# Fitting a minibinder to an archaeal chagasin-family inhibitor

A glutamate on an exposed β-strand marked the binding site on our target, an archaeal chagasin family peptidase inhibitor I42. In the starting design, an 82-residue minibinder, two tyrosines hydrogen-bonded to it. All structures and binding effects here were computed, and experiments might tell a different story.

Target: MELTKGQTLNVTLEANPSTGYSWEVVELNNNILRQIGEPEYQQISNFTSEHPVVGAPVMQNFRFEIINTGQTTLKLVYRRPWEKDAAPSNNFSVDLVVR

Starting binder: QPVPFPDPVYDPGNADNPAGFIFYYNGGAEGLSRAEERRYYEMMIRYFERRAEEERRRNPRRARQYEEYARQLRREMRERLQ

Predicted structure:
């Protein structure tokens, strides 16, 4: 994936918080990427407040500012926060080239 | 002229089971513009439509749930961003 300094990268991943699992960043090069704020949660059921759906997925939103040129890998894993030594249930990785 | 936002790019990286989407934009870190928010909705709709198609054969009930989420998002996008 090719990017330019000054752009903002959005990574949005499906989660099911009723399971205790969430996405977390495990590989980030702070010389190239700067994470913006805390990860945001977007619940699909909140788009209609009349009929909340228990166990509906949420989208976890991660934002990064591109602050320097270079090459890096951004990696996230899907696990329970209290199970840090367990193998992650899922992972996401993207190779970035910033020019 | 305004710099056009790129089309949504789905790139699962090395994931065997893609779990979302990734995109970039030229705006700052503070809040999404109306155009950026519309694009975020469109990315979510496309994601749920793809998930529905992937699940349709093995899990038609879950596929219908994903289709319903996409319809709800389209309705919300029309009501809030138009």

That glutamate was target E14, and its partners were binder Y47 and Y66, from the first and second helices. Binder residues 19 to 25 paired with the target's strand backbone, while the helices lay against target I44, F47 and M59. Each step mutated the working design, the highest-ranked binder up to that point.

## Step 1: D7I/D11N/A29M

D7I/D11N/A29M left the ranking about level and was not kept. All three mutations were in loops. Position 7 had no stable contact either way, position 11 traded glancing contacts with target M1 and F92 for one with N91, and position 29 left target I36 to graze N10 and R63.

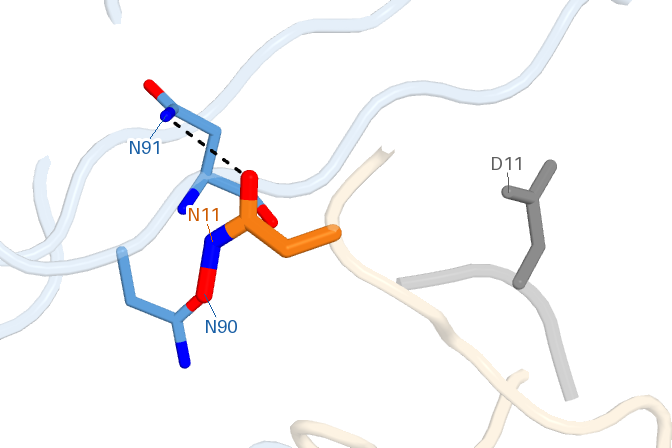
D11N is shown near target N90 and N91, with the old binder laid onto the new pose, the old side chain gray, the new one orange and target residues blue. Each close-up shows one of several predicted models, with close polar atoms joined by dashes; only those that persist from model to model count as bonds in the text.

## Step 2: Y47M

Y47M ranked far lower. Methionine still rested on target M59 but lost the tyrosine's packing and hydrogen bond with E14, and binder Y66 lost its bond to that glutamate too. Methionine has no hydroxyl to offer a carboxylate, which probably explained much of the drop.

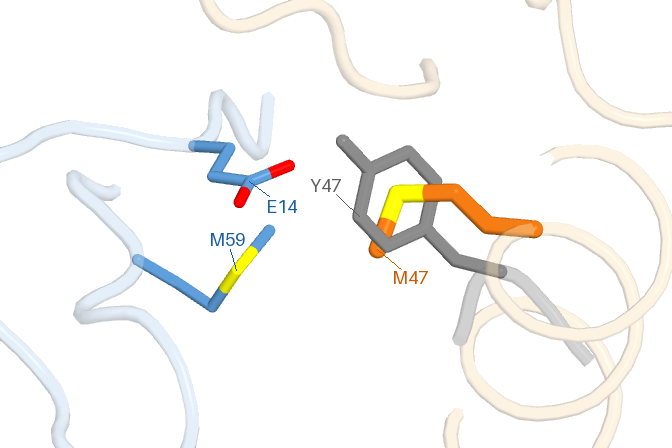
Y47M is shown with target E14 and M59.

## Step 3: Y24L

Y24L was predicted to improve binding and entered the working design. This strand position packed against target M1, L3, Q7 and L9 before and after, so leucine may simply have fitted the largely aliphatic patch better. Binder Y40 gained a hydrogen bond to target T12, while binder I22 lost contact with target V11.

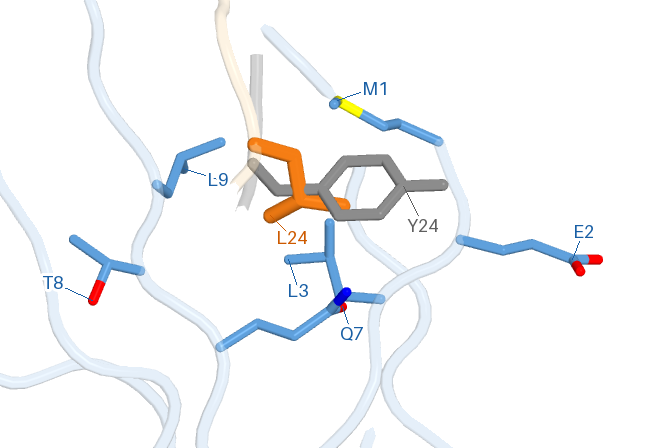
Y24L is shown among target M1, L3, Q7 and L9.

## Step 4: D11H/F21L/R51Q

With D11H/F21L/R51Q, the design ranked far lower. Binder H11 reached target F92, but L21 kept only the backbone bond to target T12, without the ring's packing. Q51 gave up the first helix's salt bridge to target E14, and binder A19 lost its backbone bond there too. Any of these losses could have contributed.

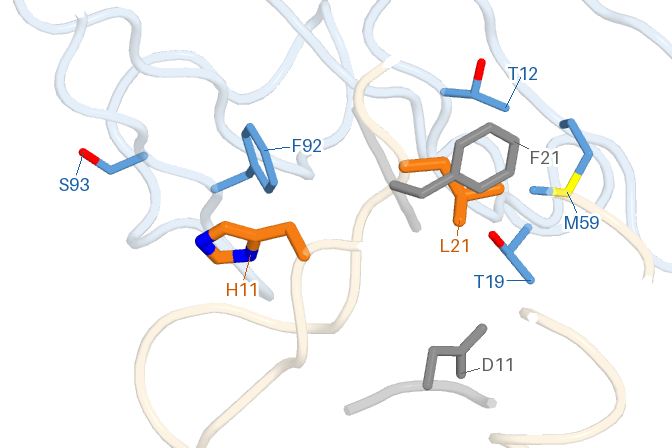
F21L and D11H are shown with target T12, M59 and F92.

## Step 5: I22H/N26I/Q72S

I22H/N26I/Q72S was predicted to impair binding severely. The variant could not be placed reliably, so its contacts were unknown. Binder I22 had nestled among target M1, L9, F92 and V94, N26 had hydrogen-bonded to target Q7, and Q72 had made only light contact. Polar histidine in that hydrophobic cluster was a plausible culprit, though it was not tested alone.

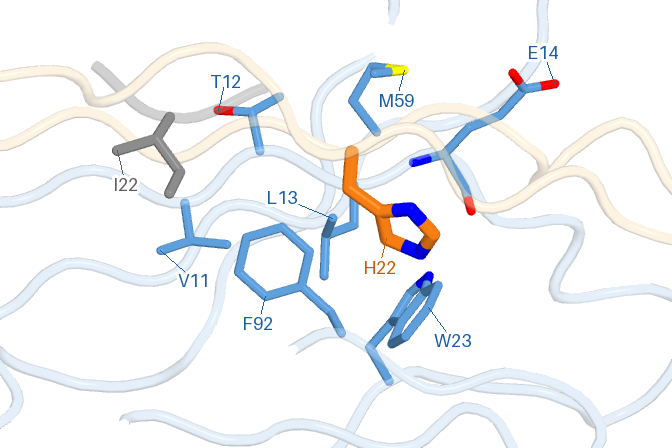
I22H is shown near target V11, L13 and F92, with the variant laid onto the earlier design's pose.

## Step 6: P4S/A19I/G20F

P4S/A19I/G20F ranked far below the working design. Position 4 stayed out of contact. Binder F20 packed against target L13 and F92, but I19 lost alanine's backbone bond to target E14 and its contact with W23. Two bulky neighbors may have pried up this end of the strand.

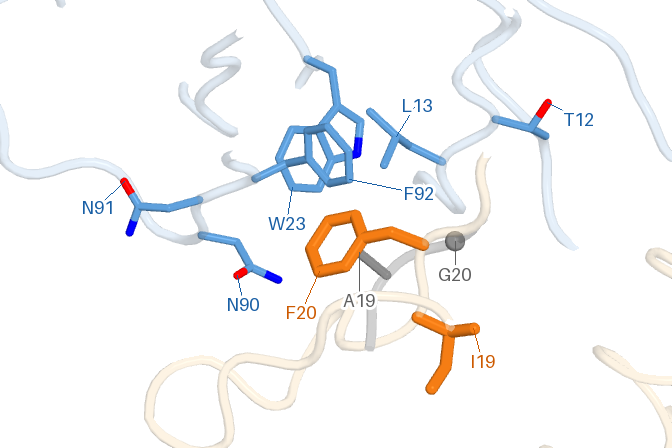
A19I and G20F are shown with target L13, W23 and F92.

## Step 7: Q72D

Q72D made no appreciable difference to the ranking and was set aside. On the second helix, glutamine had brushed target I44, T48 and V53, whereas aspartate lay against F47, apparently an even trade.

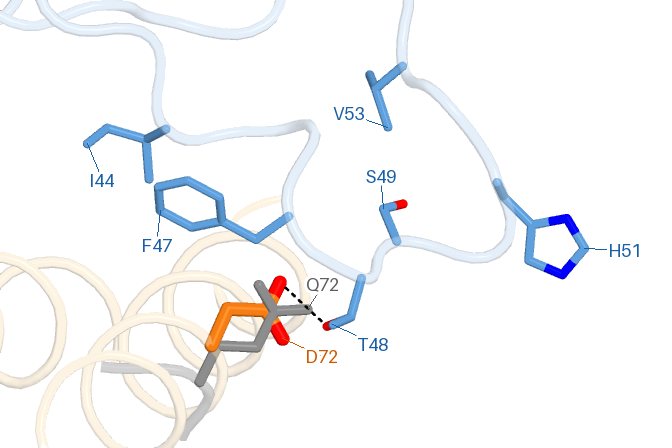
Q72D is shown beside target I44, F47, T48 and V53.

## Step 8: F23M/E68R/Y69I

F23M/E68R/Y69I ranked higher and was carried forward. On the second helix, R68 and I69 both gained contact with target V53, and I69 retained the tyrosine's packing on I44, A56 and P57. Binder Q65 and Q72 also bonded to the backbones of target V54 and H51, respectively. In the strand, M23 kept the backbone bond to target N10 but lost the packing. A closer fit to the target's loop seemed the likely gain, though no single mutation could be credited.

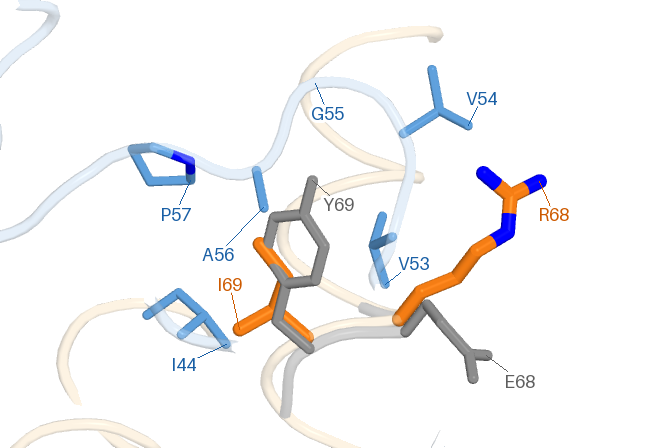
Y69I and E68R are shown with target I44 and the stretch from V53 to P57.

## Step 9: F21W/Y25W/E76R

F21W/Y25W/E76R was predicted to impair binding. Both tryptophans preserved the strand pairing, and W21 even added a hydrogen bond to target T12 and contact with M59. On the second helix, however, R76 lost the glutamate's hydrogen bonds to target S49. Replacing an acceptor with a donor there may have outweighed the gains.

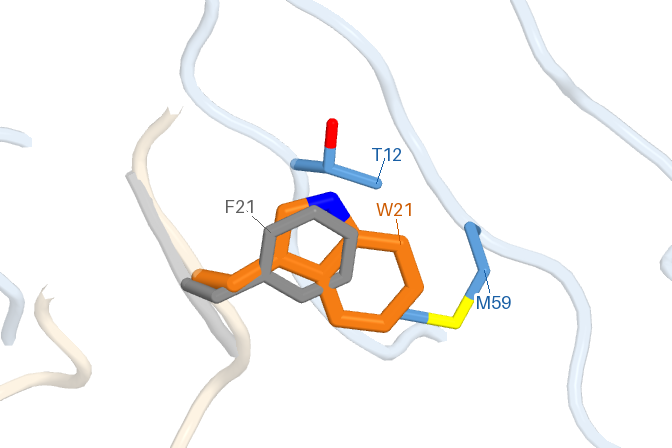
F21W is shown with target T12 and M59.

## Step 10: P4K/F21Y/Y47K

A far lower rank followed P4K/F21Y/Y47K. Position 4 remained free and Y21 kept phenylalanine's contacts, but K47 held neither target E14 nor M59, and the binder shifted. As in step 2, losing the tyrosine was the likely cost; an opposite charge did not guarantee pairing with the glutamate.

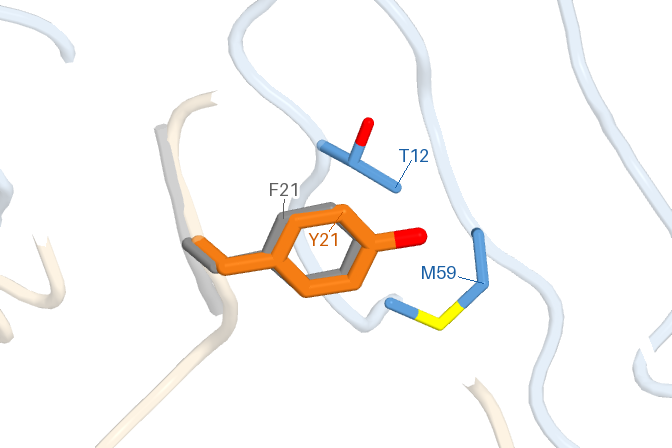
F21Y is shown with target T12 and M59.

## Step 11: F21H/Y66Q

F21H/Y66Q ranked far lower. No dependable model of the complex emerged. Binder F21 had covered target T12, and Y66 had packed against and hydrogen-bonded to target E14, so replacing both rings may have weakened neighboring supports at once.

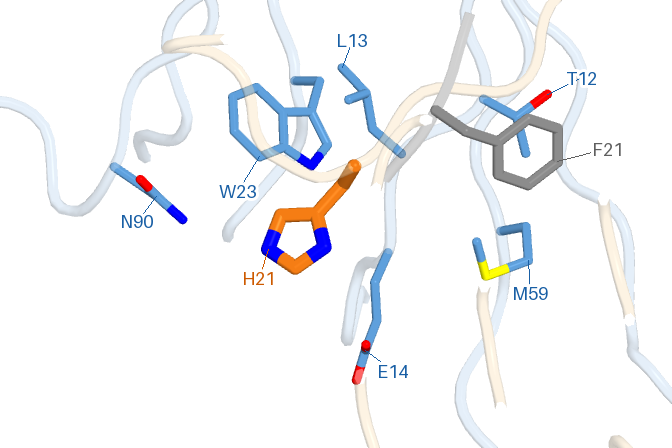
F21H is shown near target T12, E14 and M59, with the variant laid onto the earlier design's pose.

## Step 12: D11A/N17L

The loop mutations D11A/N17L lowered the rank. Binder A11 grazed target F92, and L17 made firmer contact with target N90 than asparagine had. But the binder moved, pulling its Y40 and Y41 off target F47, which perhaps cost more than the loop gained.

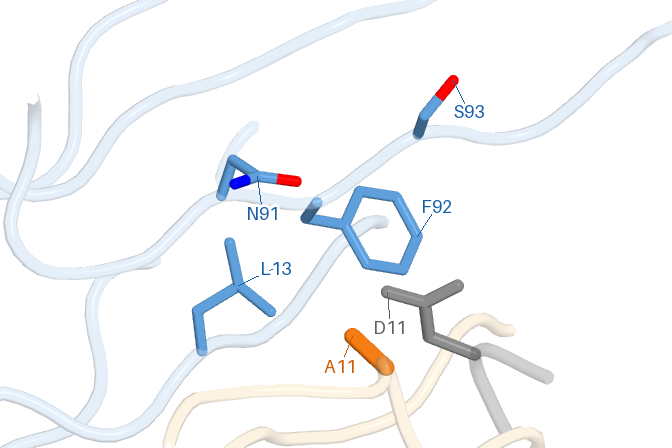
D11A is shown near target L13, N91, F92 and S93.

## Step 13: D11N

On its own, D11N was predicted to impair binding. Where aspartate had no stable contact, asparagine bonded to the backbone of target N91 and packed against F92. The binder shifted again, losing contacts with target W23 and F47. The same mutation had been part of a neutral set in step 1, so its cost may have depended on the surrounding sequence.

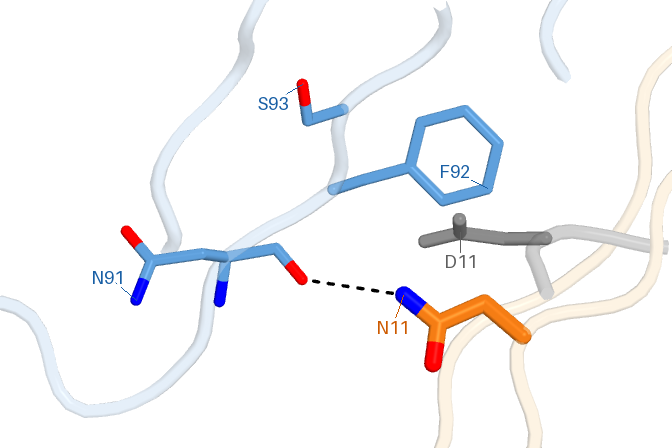
D11N is shown with target N91, F92 and S93.

## Step 14: A19L/L24P

A19L/L24P ranked higher and became the working design. Unlike isoleucine in step 6, L19 kept the backbone bond to target E14 and the contact with W23, and it also reached N90. P24 lost target M1 but stayed on L3 and L9. Proline often disrupts strands, but here its neighbors made the backbone bonds to the target, which probably let it fit. The two mutations' contributions were not separated.

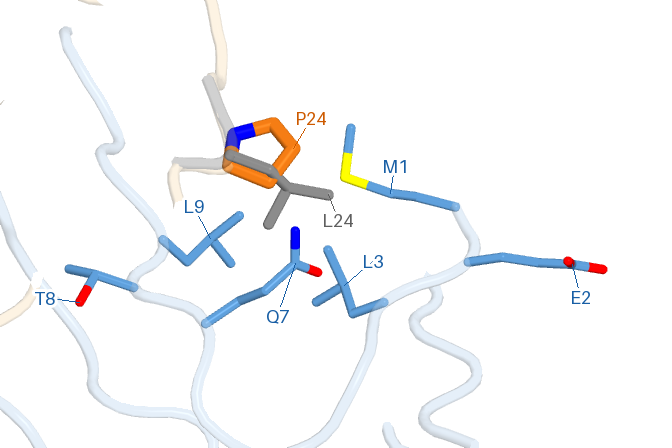
L24P is shown among target M1, L3 and L9.

## Step 15: L19M/I22L/R68Q

L19M/I22L/R68Q ranked lower. Binder L22 and Q68 touched the same target residues as their predecessors, whereas M19 kept its backbone bond but lost target W23 and N90. That pointed toward position 19, although a poorer fit at 22 remained possible.

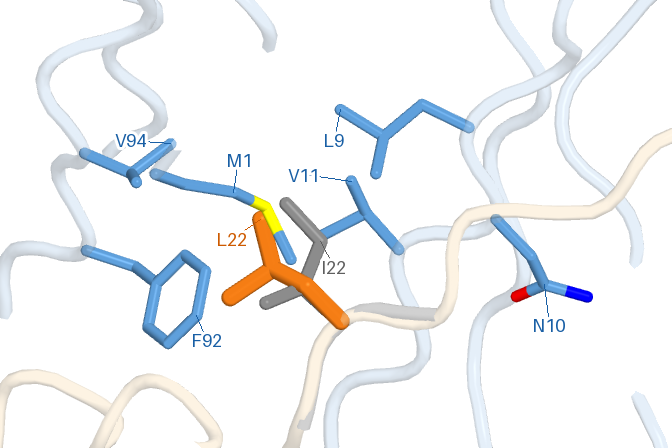
I22L is shown among target M1, L9, V11, F92 and V94.

## Step 16: D11A/P12N/P24L

Predicted binding was sharply impaired by D11A/P12N/P24L. The previously free loop positions 11 and 12 approached target F92, and L24 regained target M1. Meanwhile the pose changed, separating binder I22 from target V11 and binder Q65 from target V53 and V54. Once more, new loop contacts came with losses elsewhere.

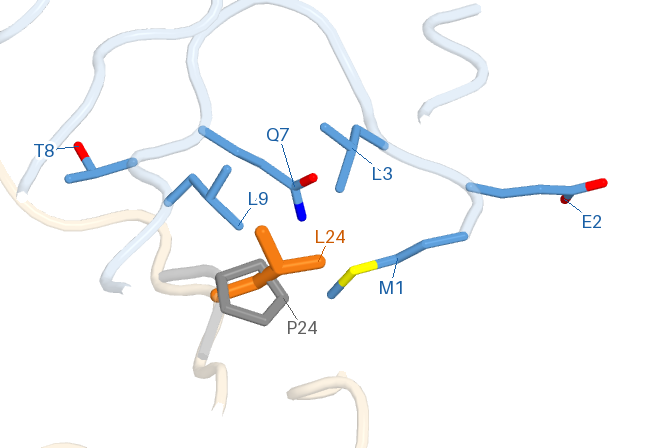
P24L is shown with target M1, L3 and L9.

## Step 17: F5K/P24L

F5K/P24L ranked below the working design. Loop position 5 had no lasting contact in either form. Leucine again recovered target M1 as the binder shifted and its I22 left target V11. This suggested a preference for proline at 24 in this background, though F5K could have contributed.

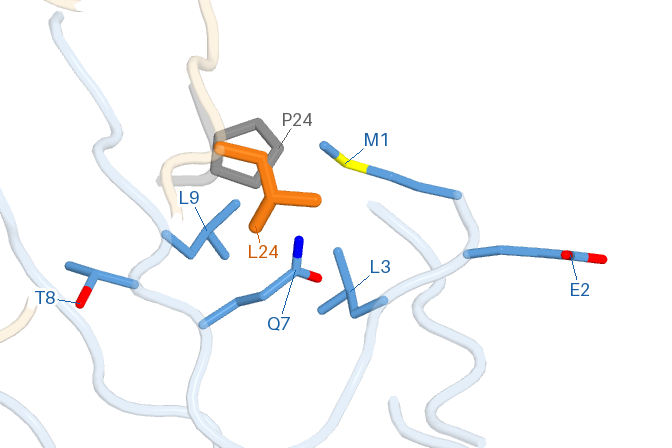
P24L is shown beside target M1, L3, Q7 and L9.

## Step 18: I22V

I22V ranked lower. Valine, one carbon smaller, kept target M1, L9, V11 and F92 but no longer reached V94, probably leaving the hydrophobic pocket underfilled.

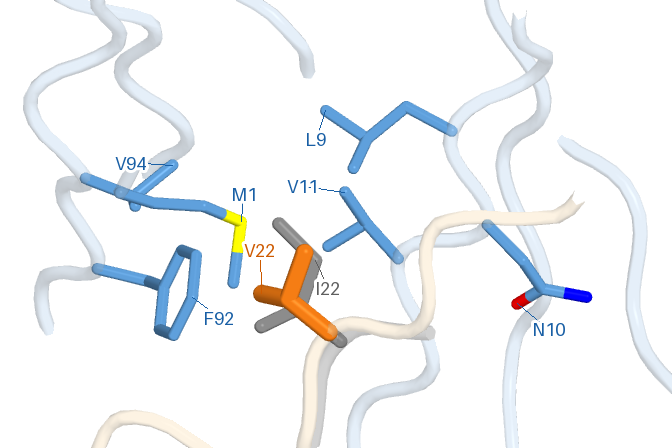
I22V is shown among target M1, L9, V11, F92 and V94.

## Step 19: Q65M

Q65M left predicted binding essentially unchanged and was not adopted. This second-helix position stayed on target V53 and exchanged a hydrogen bond to the V54 backbone for packing against G55, seemingly of similar worth.

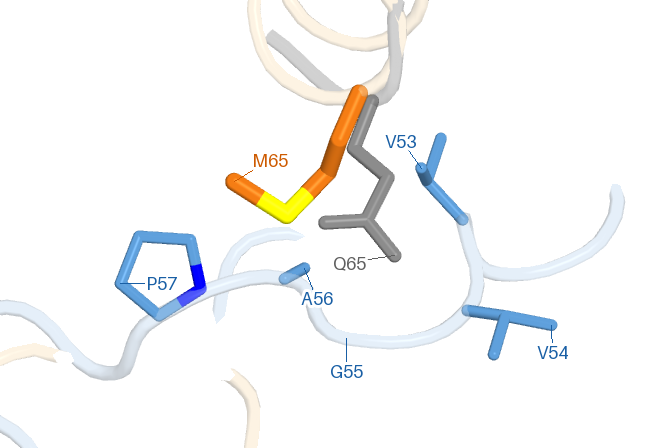
Q65M is shown with target V53, V54 and G55.

## The final design and what the target favors

The best design came from step 14. It carried A19L/F23M/Y24P/E68R/Y69I, ranked far higher than the start, and had a confidently predicted interface.

Final binder: QPVPFPDPVYDPGNADNPLGFIMPYNGGAEGLSRAEERRYYEMMIRYFERRAEEERRRNPRRARQYERIARQLRREMRERLQ

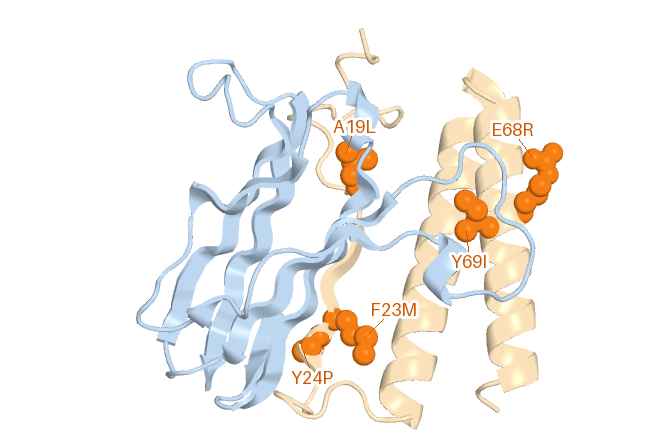
The final complex is shown with the target pale blue, the binder pale orange and side chains that differ from the start as orange spheres.

The predictions favored a binder whose positions 19, 21, 23 and 25 paired with the backbone of target E14, T12, N10 and T8. Along that stretch they favored isoleucine at 22, filling the pocket out to target V94, and a compact nonpolar residue at 24, over target L3 and L9. Leucine at 19 and phenylalanine at 21 were supported only by combined mutations.

On the helices, the favored arrangement put tyrosines at 47 and 66 against target E14, with the clearest evidence for 47. Binder Y40 and Y41 covered target F47, binder R68 and I69 packed against target V53, and binder E76 accepted hydrogen bonds from target S49. Positions 65 and 72 each tolerated a substitution.

The predictions argued against removing the tyrosines around the target's glutamate, making position 22 smaller or polar, or crowding positions 19 and 20 together. They also disfavored extra contacts from the loop around binder D11 when these displaced the rest of the interface.